Biochemist: The target is a bacterial flavin reductase like domain-containing protein: MTRLEIPFDKFSLPVFKSWGSDWFLLTSGDTKTGHYNTMTVAWGSFGVMWQKPFAMVVVRPGRHTYSFMEKYNSFTLSAFGKEQRKALNFCGSKSGRDIDKIKESGITPAPSLKIDAPGFDEAELIIECSKMYYDDFKPGKFLDDSIGRNYPDKDYHRIYFGEIVSISGVEKYIEAEKEK

The starting nanobody, numbered sequentially along its chain, is: QVQLQESGGGLVQAGGSLRLSCAASGRTISFKAMGWYRQAPGKEREFVATIQSNEFTSYADSVKGRFTISRDNAKNTVYLQMNSLKPEDTAVYYCAAQSGFPGDGELKEKQVDYWGQGTQVTVSS

Backbone model:
Amino acid sequence: MTRLEIPFDKFSLPVFKSWGSDWFLLTSGDTKTGHYNTMTVAWGSFGVMWQKPFAMVVVRPGRHTYSFMEKYNSFTLSAFGKEQRKALNFCGSKSGRDIDKIKESGITPAPSLKIDAPGFDEAELIIECSKMYYDDFKPGKFLDDSIGRNYPDKDYHRIYFGEIVSISGVEKYIEAEKEK
Amino acid sequence: QVQLQESGGGLVQAGGSLRLSCAASGRTISFKAMGWYRQAPGKEREFVATIQSNEFTSYADSVKGRFTISRDNAKNTVYLQMNSLKPEDTAVYYCAAQSGFPGDGELKEKQVDYWGQGTQVTVSS
Repeated sequence: MTRLEIPFDKFSLPVFKSWGSDWFLLTSGDTKTGHYNTMTVAWGSFGVMWQKPFAMVVVRPGRHTYSFMEKYNSFTLSAFGKEQRKALNFCGSKSGRDIDKIKESGITPAPSLKIDAPGFDEAELIIECSKMYYDDFKPGKFLDDSIGRNYPDKDYHRIYFGEIVSISGVEKYIEAEKEK
Repeated sequence: QVQLQESGGGLVQAGGSLRLSCAASGRTISFKAMGWYRQAPGKEREFVATIQSNEFTSYADSVKGRFTISRDNAKNTVYLQMNSLKPEDTAVYYCAAQSGFPGDGELKEKQVDYWGQGTQVTVSS
């Protein structure tokens, strides 16, 4: 997959479709040692905070990737085209403890440009993040009563903020120039 | 005012097949997830299958390889093809739908916004 480095102020995506319908693979670990794990994520955000561009993701403590997010200082978010939709489905339905999960999905881990966590050769978009902050949701602060329905087992997500240190993607993720 | 209507239930011999359908009516919205749950007499309602708007699917272990879920987004309809039916599959099958965004790519029962009335499937031995 040929990706271009995208300046932060030129990065563009349809936010609700990308997060809520197309999803990302969240990957943490270290490519050099071969110790990494991935999971499919649909909840998160991009923005600016602490004078830096950020990605925010959430992970339940029971997911295998949680221990990698705790141990390592970086993570990637990878988006894929329709050809890899079955791989995302597979990665979302299987435990990430089995390294064969990635091989069976047909995606290829690859070294990142700026961080230790791998991206994937087949990704249309790779966002490389360095962890800045974490927190846990506190149920006493759920102002919308429906939020608790997501946590019948009280397995509240841990929140991770990462500084975006590199964006590489295909042309559709680059803001179109104004036509005049 | 969304209403879900199941069809396709009935009596079938073990080893047979049935195809359930569930159509949504009321207002036109795009559900993020649709799926099926079932409840046998005297048992708790259990997950059967789900399909997301991006066609990501998940199945209960007890039905993997025998059941196939699909959807027609244009018709707001979900289907469950049930093959190699066993007496243990006898239950009321409920259609389920969610308008909100699933978190980890899973649909949990408490996240279901809309339920159908149910259709009986009876598998004779």

Structural biologist: All structures and binding outcomes here are computed, not measured.

Biochemist: The first design carries N54G, E55D and K108Y. In the binder, CDR2's N54 hydrogen-bonds to the target's S21 backbone, E55 has no steady partner, and CDR3's K108 lies near the target's like-charged R60. True or false: these mutations favor binding.

Structural biologist: False; they are predicted to disfavor it, so the start remains the incumbent. No reliable pose emerges, though losing the asparagine's bond may contribute.

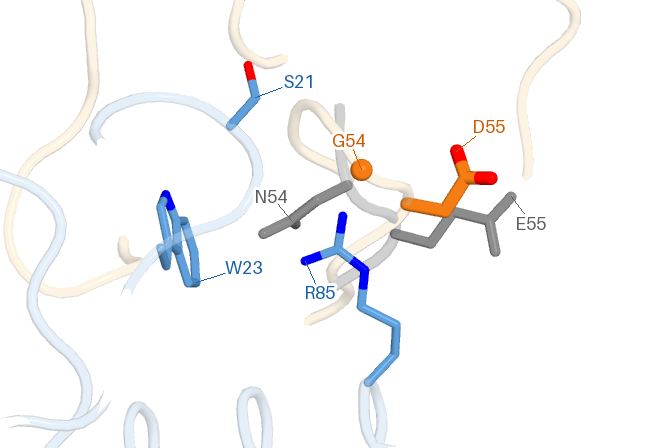
N54G and E55D near target S21, W23 and R85, with old side chains gray, new ones orange and target residues blue. The close-ups each come from a single predicted structure, whose polar contacts are dashed; only those that persist from model to model count as bonds in the text.

Biochemist: Do S58F, G103S and K108Y improve or spoil binding? CDR2's S58 lacks steady contacts, CDR3's G103 grazes target A42 and W43, and K108 still neighbors target R60.

Structural biologist: They improve predicted binding and are carried forward. In a shifted pose, F58 lies against target W23, T40 and F90. S103 pairs backbones with target A42, touches W43 and hydrogen-bonds to H157, while Y108 meets target P152 and bonds to D153. Aromatic packing, new bonds and relieved repulsion could all help.

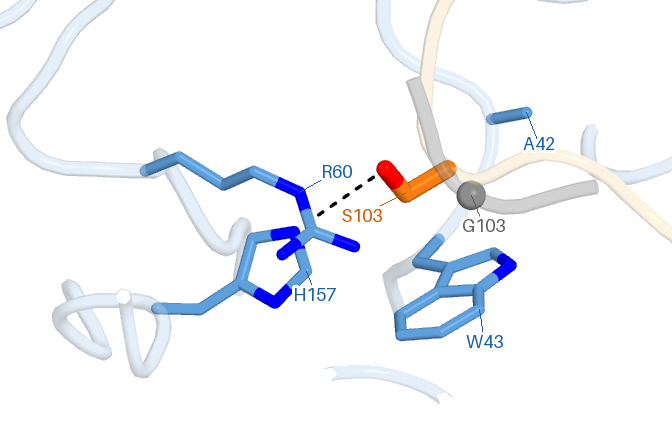
G103S beside target A42, W43 and H157.

Biochemist: Does F58D, replacing that ring against target W23, T40 and F90, weaken or strengthen association?

Structural biologist: Neither, in the model, so F58 stays. The pose shifts, and aspartate hydrogen-bonds to target S93 and the K94 backbone, perhaps compensating for lost packing.

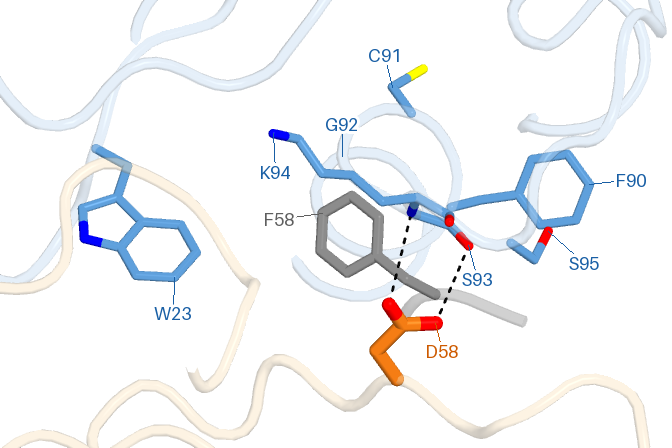
F58D near target W23, F90, S93 and K94.

Biochemist: Are S103W, D104W and G105Y tolerated? In CDR3, S103 bonds to target A42 and H157, D104 forms a salt bridge with target R63, and G105's backbone bonds to target T40.

Structural biologist: No, predicted affinity falls sharply, and the incumbent stands. The binder cannot be placed confidently; three large rings probably crowd a close-fitting loop and displace its polar bonds.

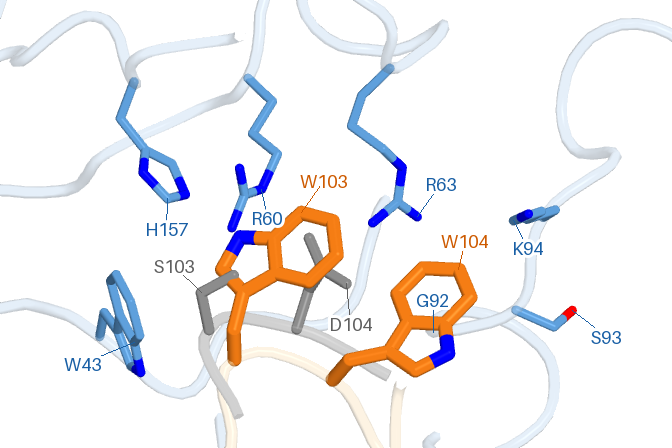
S103W and D104W near target W43, R63 and H157.

Biochemist: Would E55D, F56W and F101T make a stronger or weaker candidate? E55 touches target K86, and F56 sits among target W23, T40, R85, L88 and F90. CDR3's F101 touches target G20 and bonds through its backbone to W43.

Structural biologist: Stronger, by prediction, making this the incumbent. D55 and T101 keep those contacts, and T101 adds target W23. W56 additionally reaches target F24, L25 and F80 and hydrogen-bonds to the R85 backbone. Filling this largely hydrophobic pocket may help, but no single mutation can take the credit.

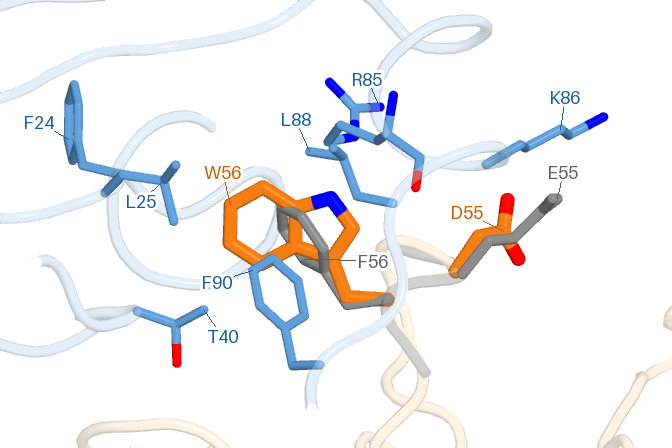
F56W and E55D near target F24, L25, R85, K86 and F90.

Biochemist: Rate N54Y, T57Y and G105Q as positive, negative or null for affinity. N54 now bonds to target D22 and R85, T57 bonds to target N89 and F90, and G105 skims target W23 and T40.

Structural biologist: Strongly negative, as computed, so they are dropped. No trustworthy pose remains, but bulky replacements plausibly disrupt CDR2's hydrogen bonds.

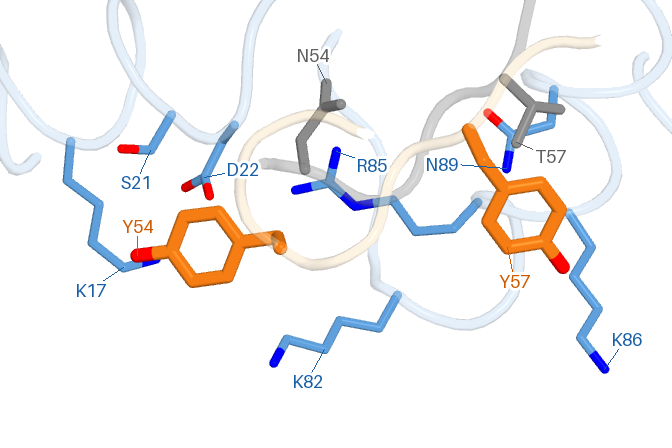
N54Y and T57Y near target D22, R85 and N89.

Biochemist: True or false: S103L, replacing the serine that meets target A42, W43 and H157, favors binding.

Structural biologist: False; predicted binding is far worse, and serine stays. The new contacts are uncertain, but leucine has no hydroxyl for target H157 and is probably too large here.

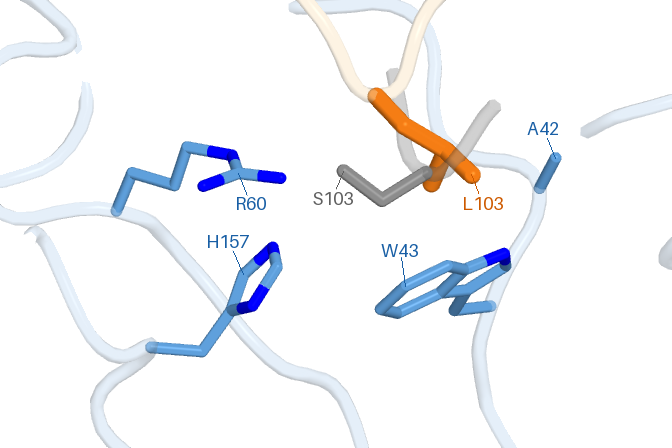
S103L beside target A42, W43 and H157.

Biochemist: Tell me whether T57A, K110G and Q111L improve or spoil binding. T57 bonds to target N89 and F90; in CDR3, K110 rests on target P152, and Q111 bonds to target R149 and N150.

Structural biologist: They are expected to spoil it badly and are discarded. The model finds no convincing pose, possibly because alanine and leucine cannot make side-chain hydrogen bonds.

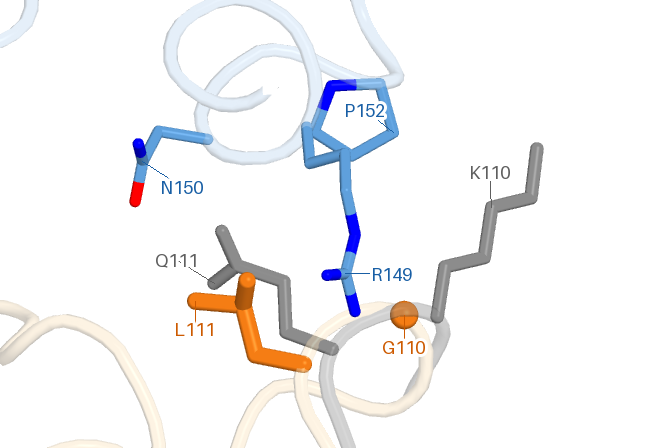
Q111L and K110G laid onto the incumbent's pose, near target R149, N150 and P152.

Biochemist: Do F58V, D104G and G105D weaken or strengthen association? F58 contacts target T40 and F90, D104 meets target M39 and R63, and G105 brushes target W23 and T40.

Structural biologist: They greatly weaken modelled association, so the incumbent holds. The pose is unresolved; an aspartate moved one position along may fail to replace the salt bridge.

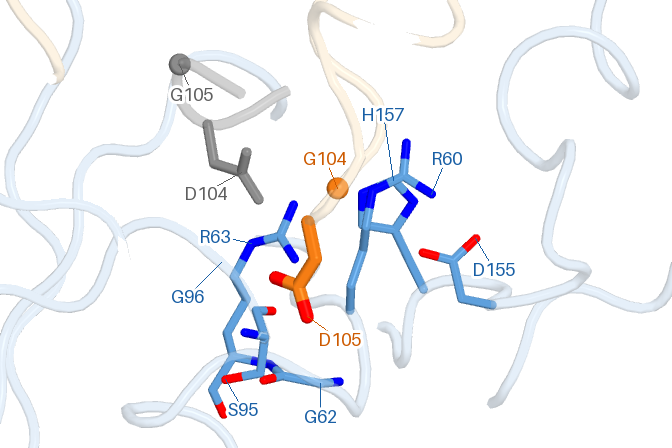
G105D and D104G laid onto the incumbent's pose, near target R60 and R63.

Biochemist: Are the reversions D55E, F58S and S103G tolerated? D55 touches target K86, F58 covers target T40 and F90, and S103 engages target A42, W43 and H157.

Structural biologist: No, much predicted affinity is lost, and none is kept. No dependable pose appears. Removing both the ring and the serine's bond to target H157 is a likely cause.

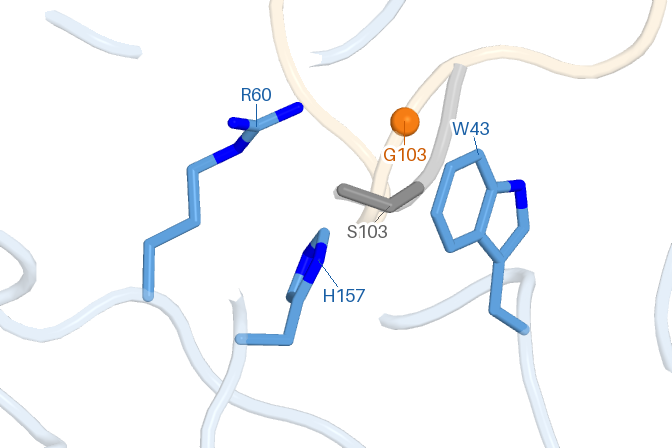
S103G near target W43, R60 and H157.

Biochemist: Would T101H, P102M and L107Q in CDR3 give a stronger or weaker candidate? T101 contacts target G20, W23 and W43, P102 leans on target W23, and L107 has no steady partner.

Structural biologist: Far weaker, the prediction says, so the incumbent remains. Placement is uncertain, but losing proline's rigidity might loosen the loop.

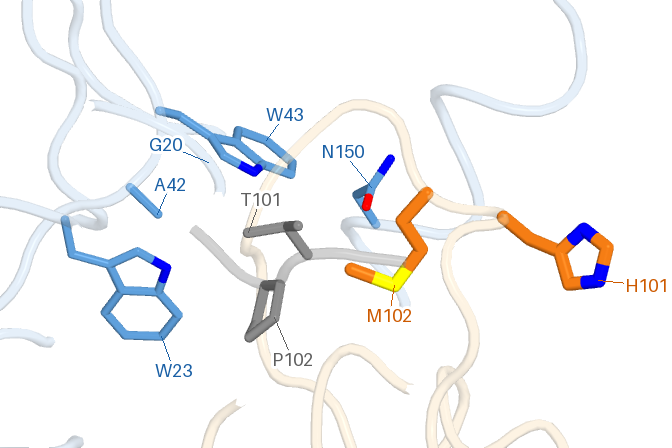
T101H and P102M laid onto the incumbent's pose, near target G20, W23 and W43.

Biochemist: Rate Q52V, N54I and E106D for affinity. CDR2's Q52 touches target W23, N54 bonds to target D22 and R85, and CDR3's E106 touches target R97.

Structural biologist: Very negative in the calculation, and all are set aside. Without a credible pose, I can only suspect that branched hydrophobic side chains substitute poorly for the two amides.

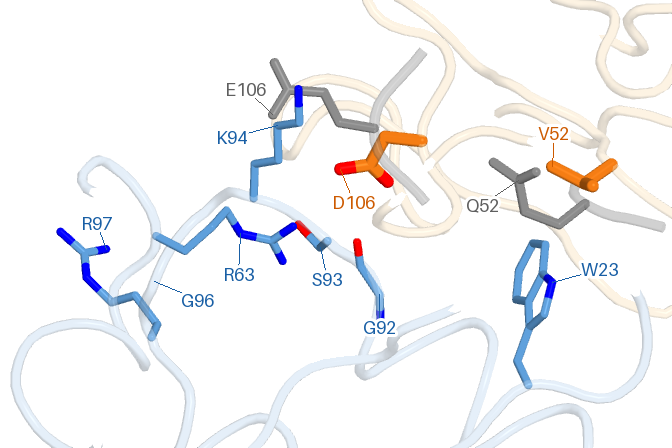
E106D and Q52V near target W23, K94 and R97.

Biochemist: True or false: F58P, replacing the ring on target T40 and F90, favors binding.

Structural biologist: False; computed binding drops steeply, so F58 stays. Proline only grazes target N89, F90 and G92, and binder T57 loses its backbone bond to target F90. Since aspartate is tolerated in an earlier design, backbone distortion may matter more than losing the ring.

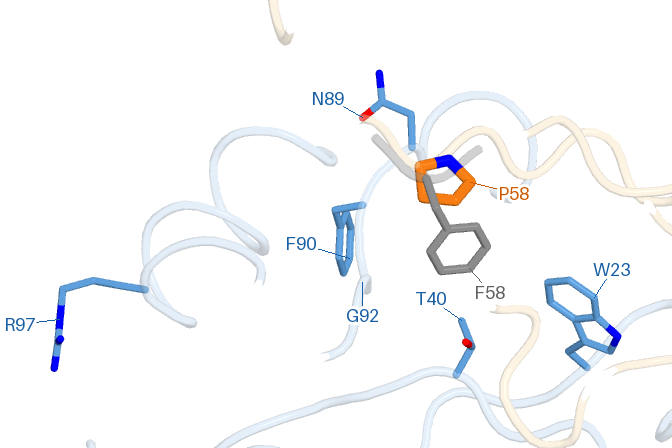
F58P near target T40, N89, F90 and G92.

Biochemist: Do W56V, T101I and K110W improve or spoil binding? W56 fills the pocket around target W23, L88 and F90, T101 meets target G20, W23 and W43, and K110 touches target P152.

Structural biologist: They spoil predicted binding severely and are not retained. No clear pose results. Valine may underfill the pocket, though either other mutation could be responsible.

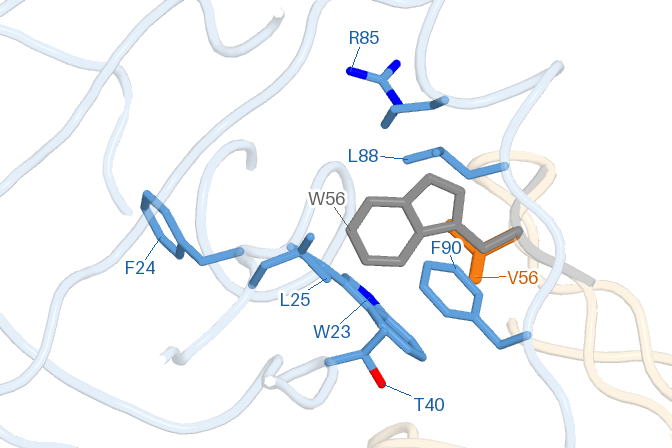
W56V laid onto the incumbent's pose, among target W23, L25, L88 and F90.

Biochemist: Do N54G, E106Y and K110S weaken or strengthen association? N54 bonds to target D22 and R85, while E106 and K110 touch target R97 and P152, respectively.

Structural biologist: Neither, as modelled, leaving the incumbent in place. G54's backbone bonds to target S21 and R85, Y106 touches target G96, and S110 still meets target P152. Gains and losses may cancel.

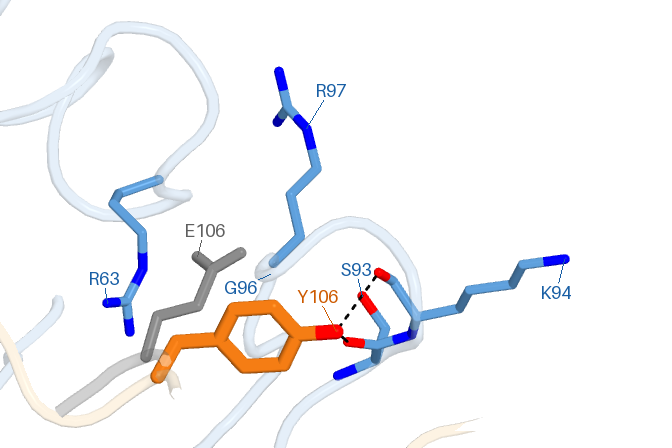
E106Y near target K94, G96 and R97.

Biochemist: Is W56L tolerated without loss of affinity? The tryptophan reaches target F24, L25 and F80 in its pocket and bonds to the R85 backbone.

Structural biologist: Yes, with predicted affinity about unchanged, so W56 stays. Leucine keeps only target W23, R85, L88 and F90, suggesting that this core packing suffices.

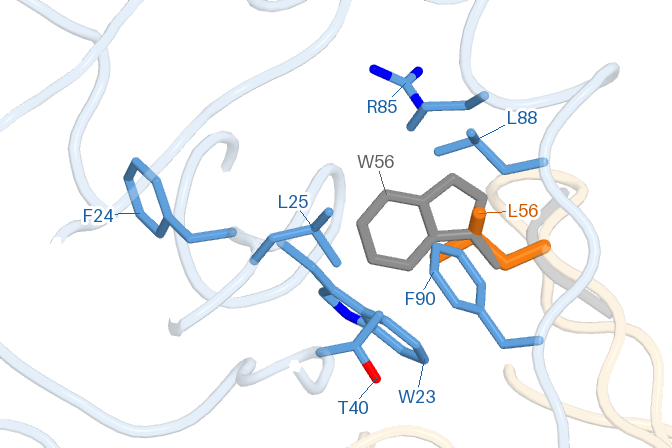
W56L among target W23, R85, L88 and F90.

Biochemist: Would E106Y alone, replacing the glutamate against target R97, make a stronger or weaker candidate?

Structural biologist: Stronger, according to the prediction, and it is kept. Y106 hydrogen-bonds to the target's K94 backbone, and binder Q111 gains a bond to the target's N150 backbone. These may explain the gain, which N54G and K110S together apparently mask in the earlier combination.

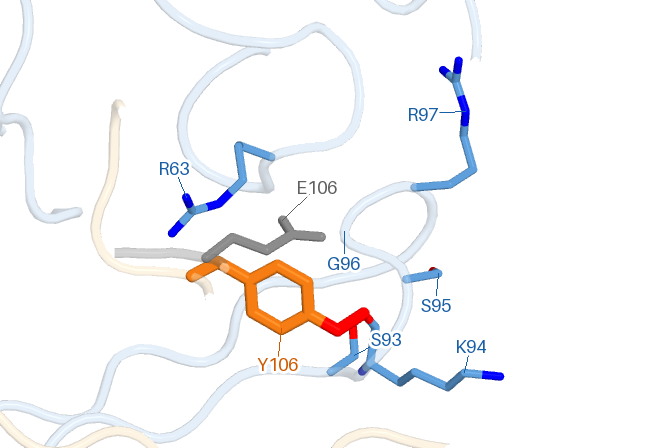
E106Y near target S93, K94 and R97.

Biochemist: Which design is best overall?

Structural biologist: This last one, carrying E55D, F56W, S58F, F101T, G103S, E106Y and K108Y. It is predicted to bind far better than the start, with moderate confidence in its interface: QVQLQESGGGLVQAGGSLRLSCAASGRTISFKAMGWYRQAPGKEREFVATIQSNDWTFYADSVKGRFTISRDNAKNTVYLQMNSLKPEDTAVYYCAAQSGTPSDGYLYEKQVDYWGQGTQVTVSS

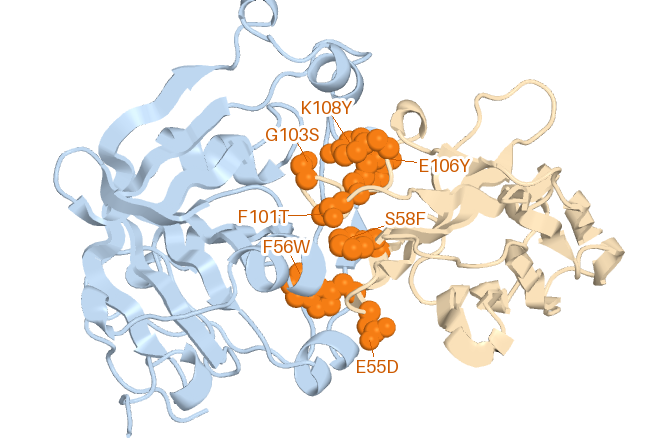
The final complex, with the target pale blue, the binder pale orange and side chains that differ from the start as orange spheres.

Biochemist: What does this target want from a binder?

Structural biologist: The predictions favor hydrophobic CDR2 packing around target W23, L88 and F90, with tryptophan or leucine at binder position 56. Position 58 accepts phenylalanine or, in a shifted pose, aspartate, while binder T57 and Y59 pair backbones with target F90.

In CDR3, they favor a small polar serine at 103 facing target H157, aspartate at 104 for target R63, and tyrosine at 106 reaching the target's K94 backbone. Polar side chains at binder positions 57 and 111 also look useful, though the evidence there and at 104 comes from combined mutations. The predictions argue against proline at 58, leucine at 103 and a run of bulky rings across 103 to 105.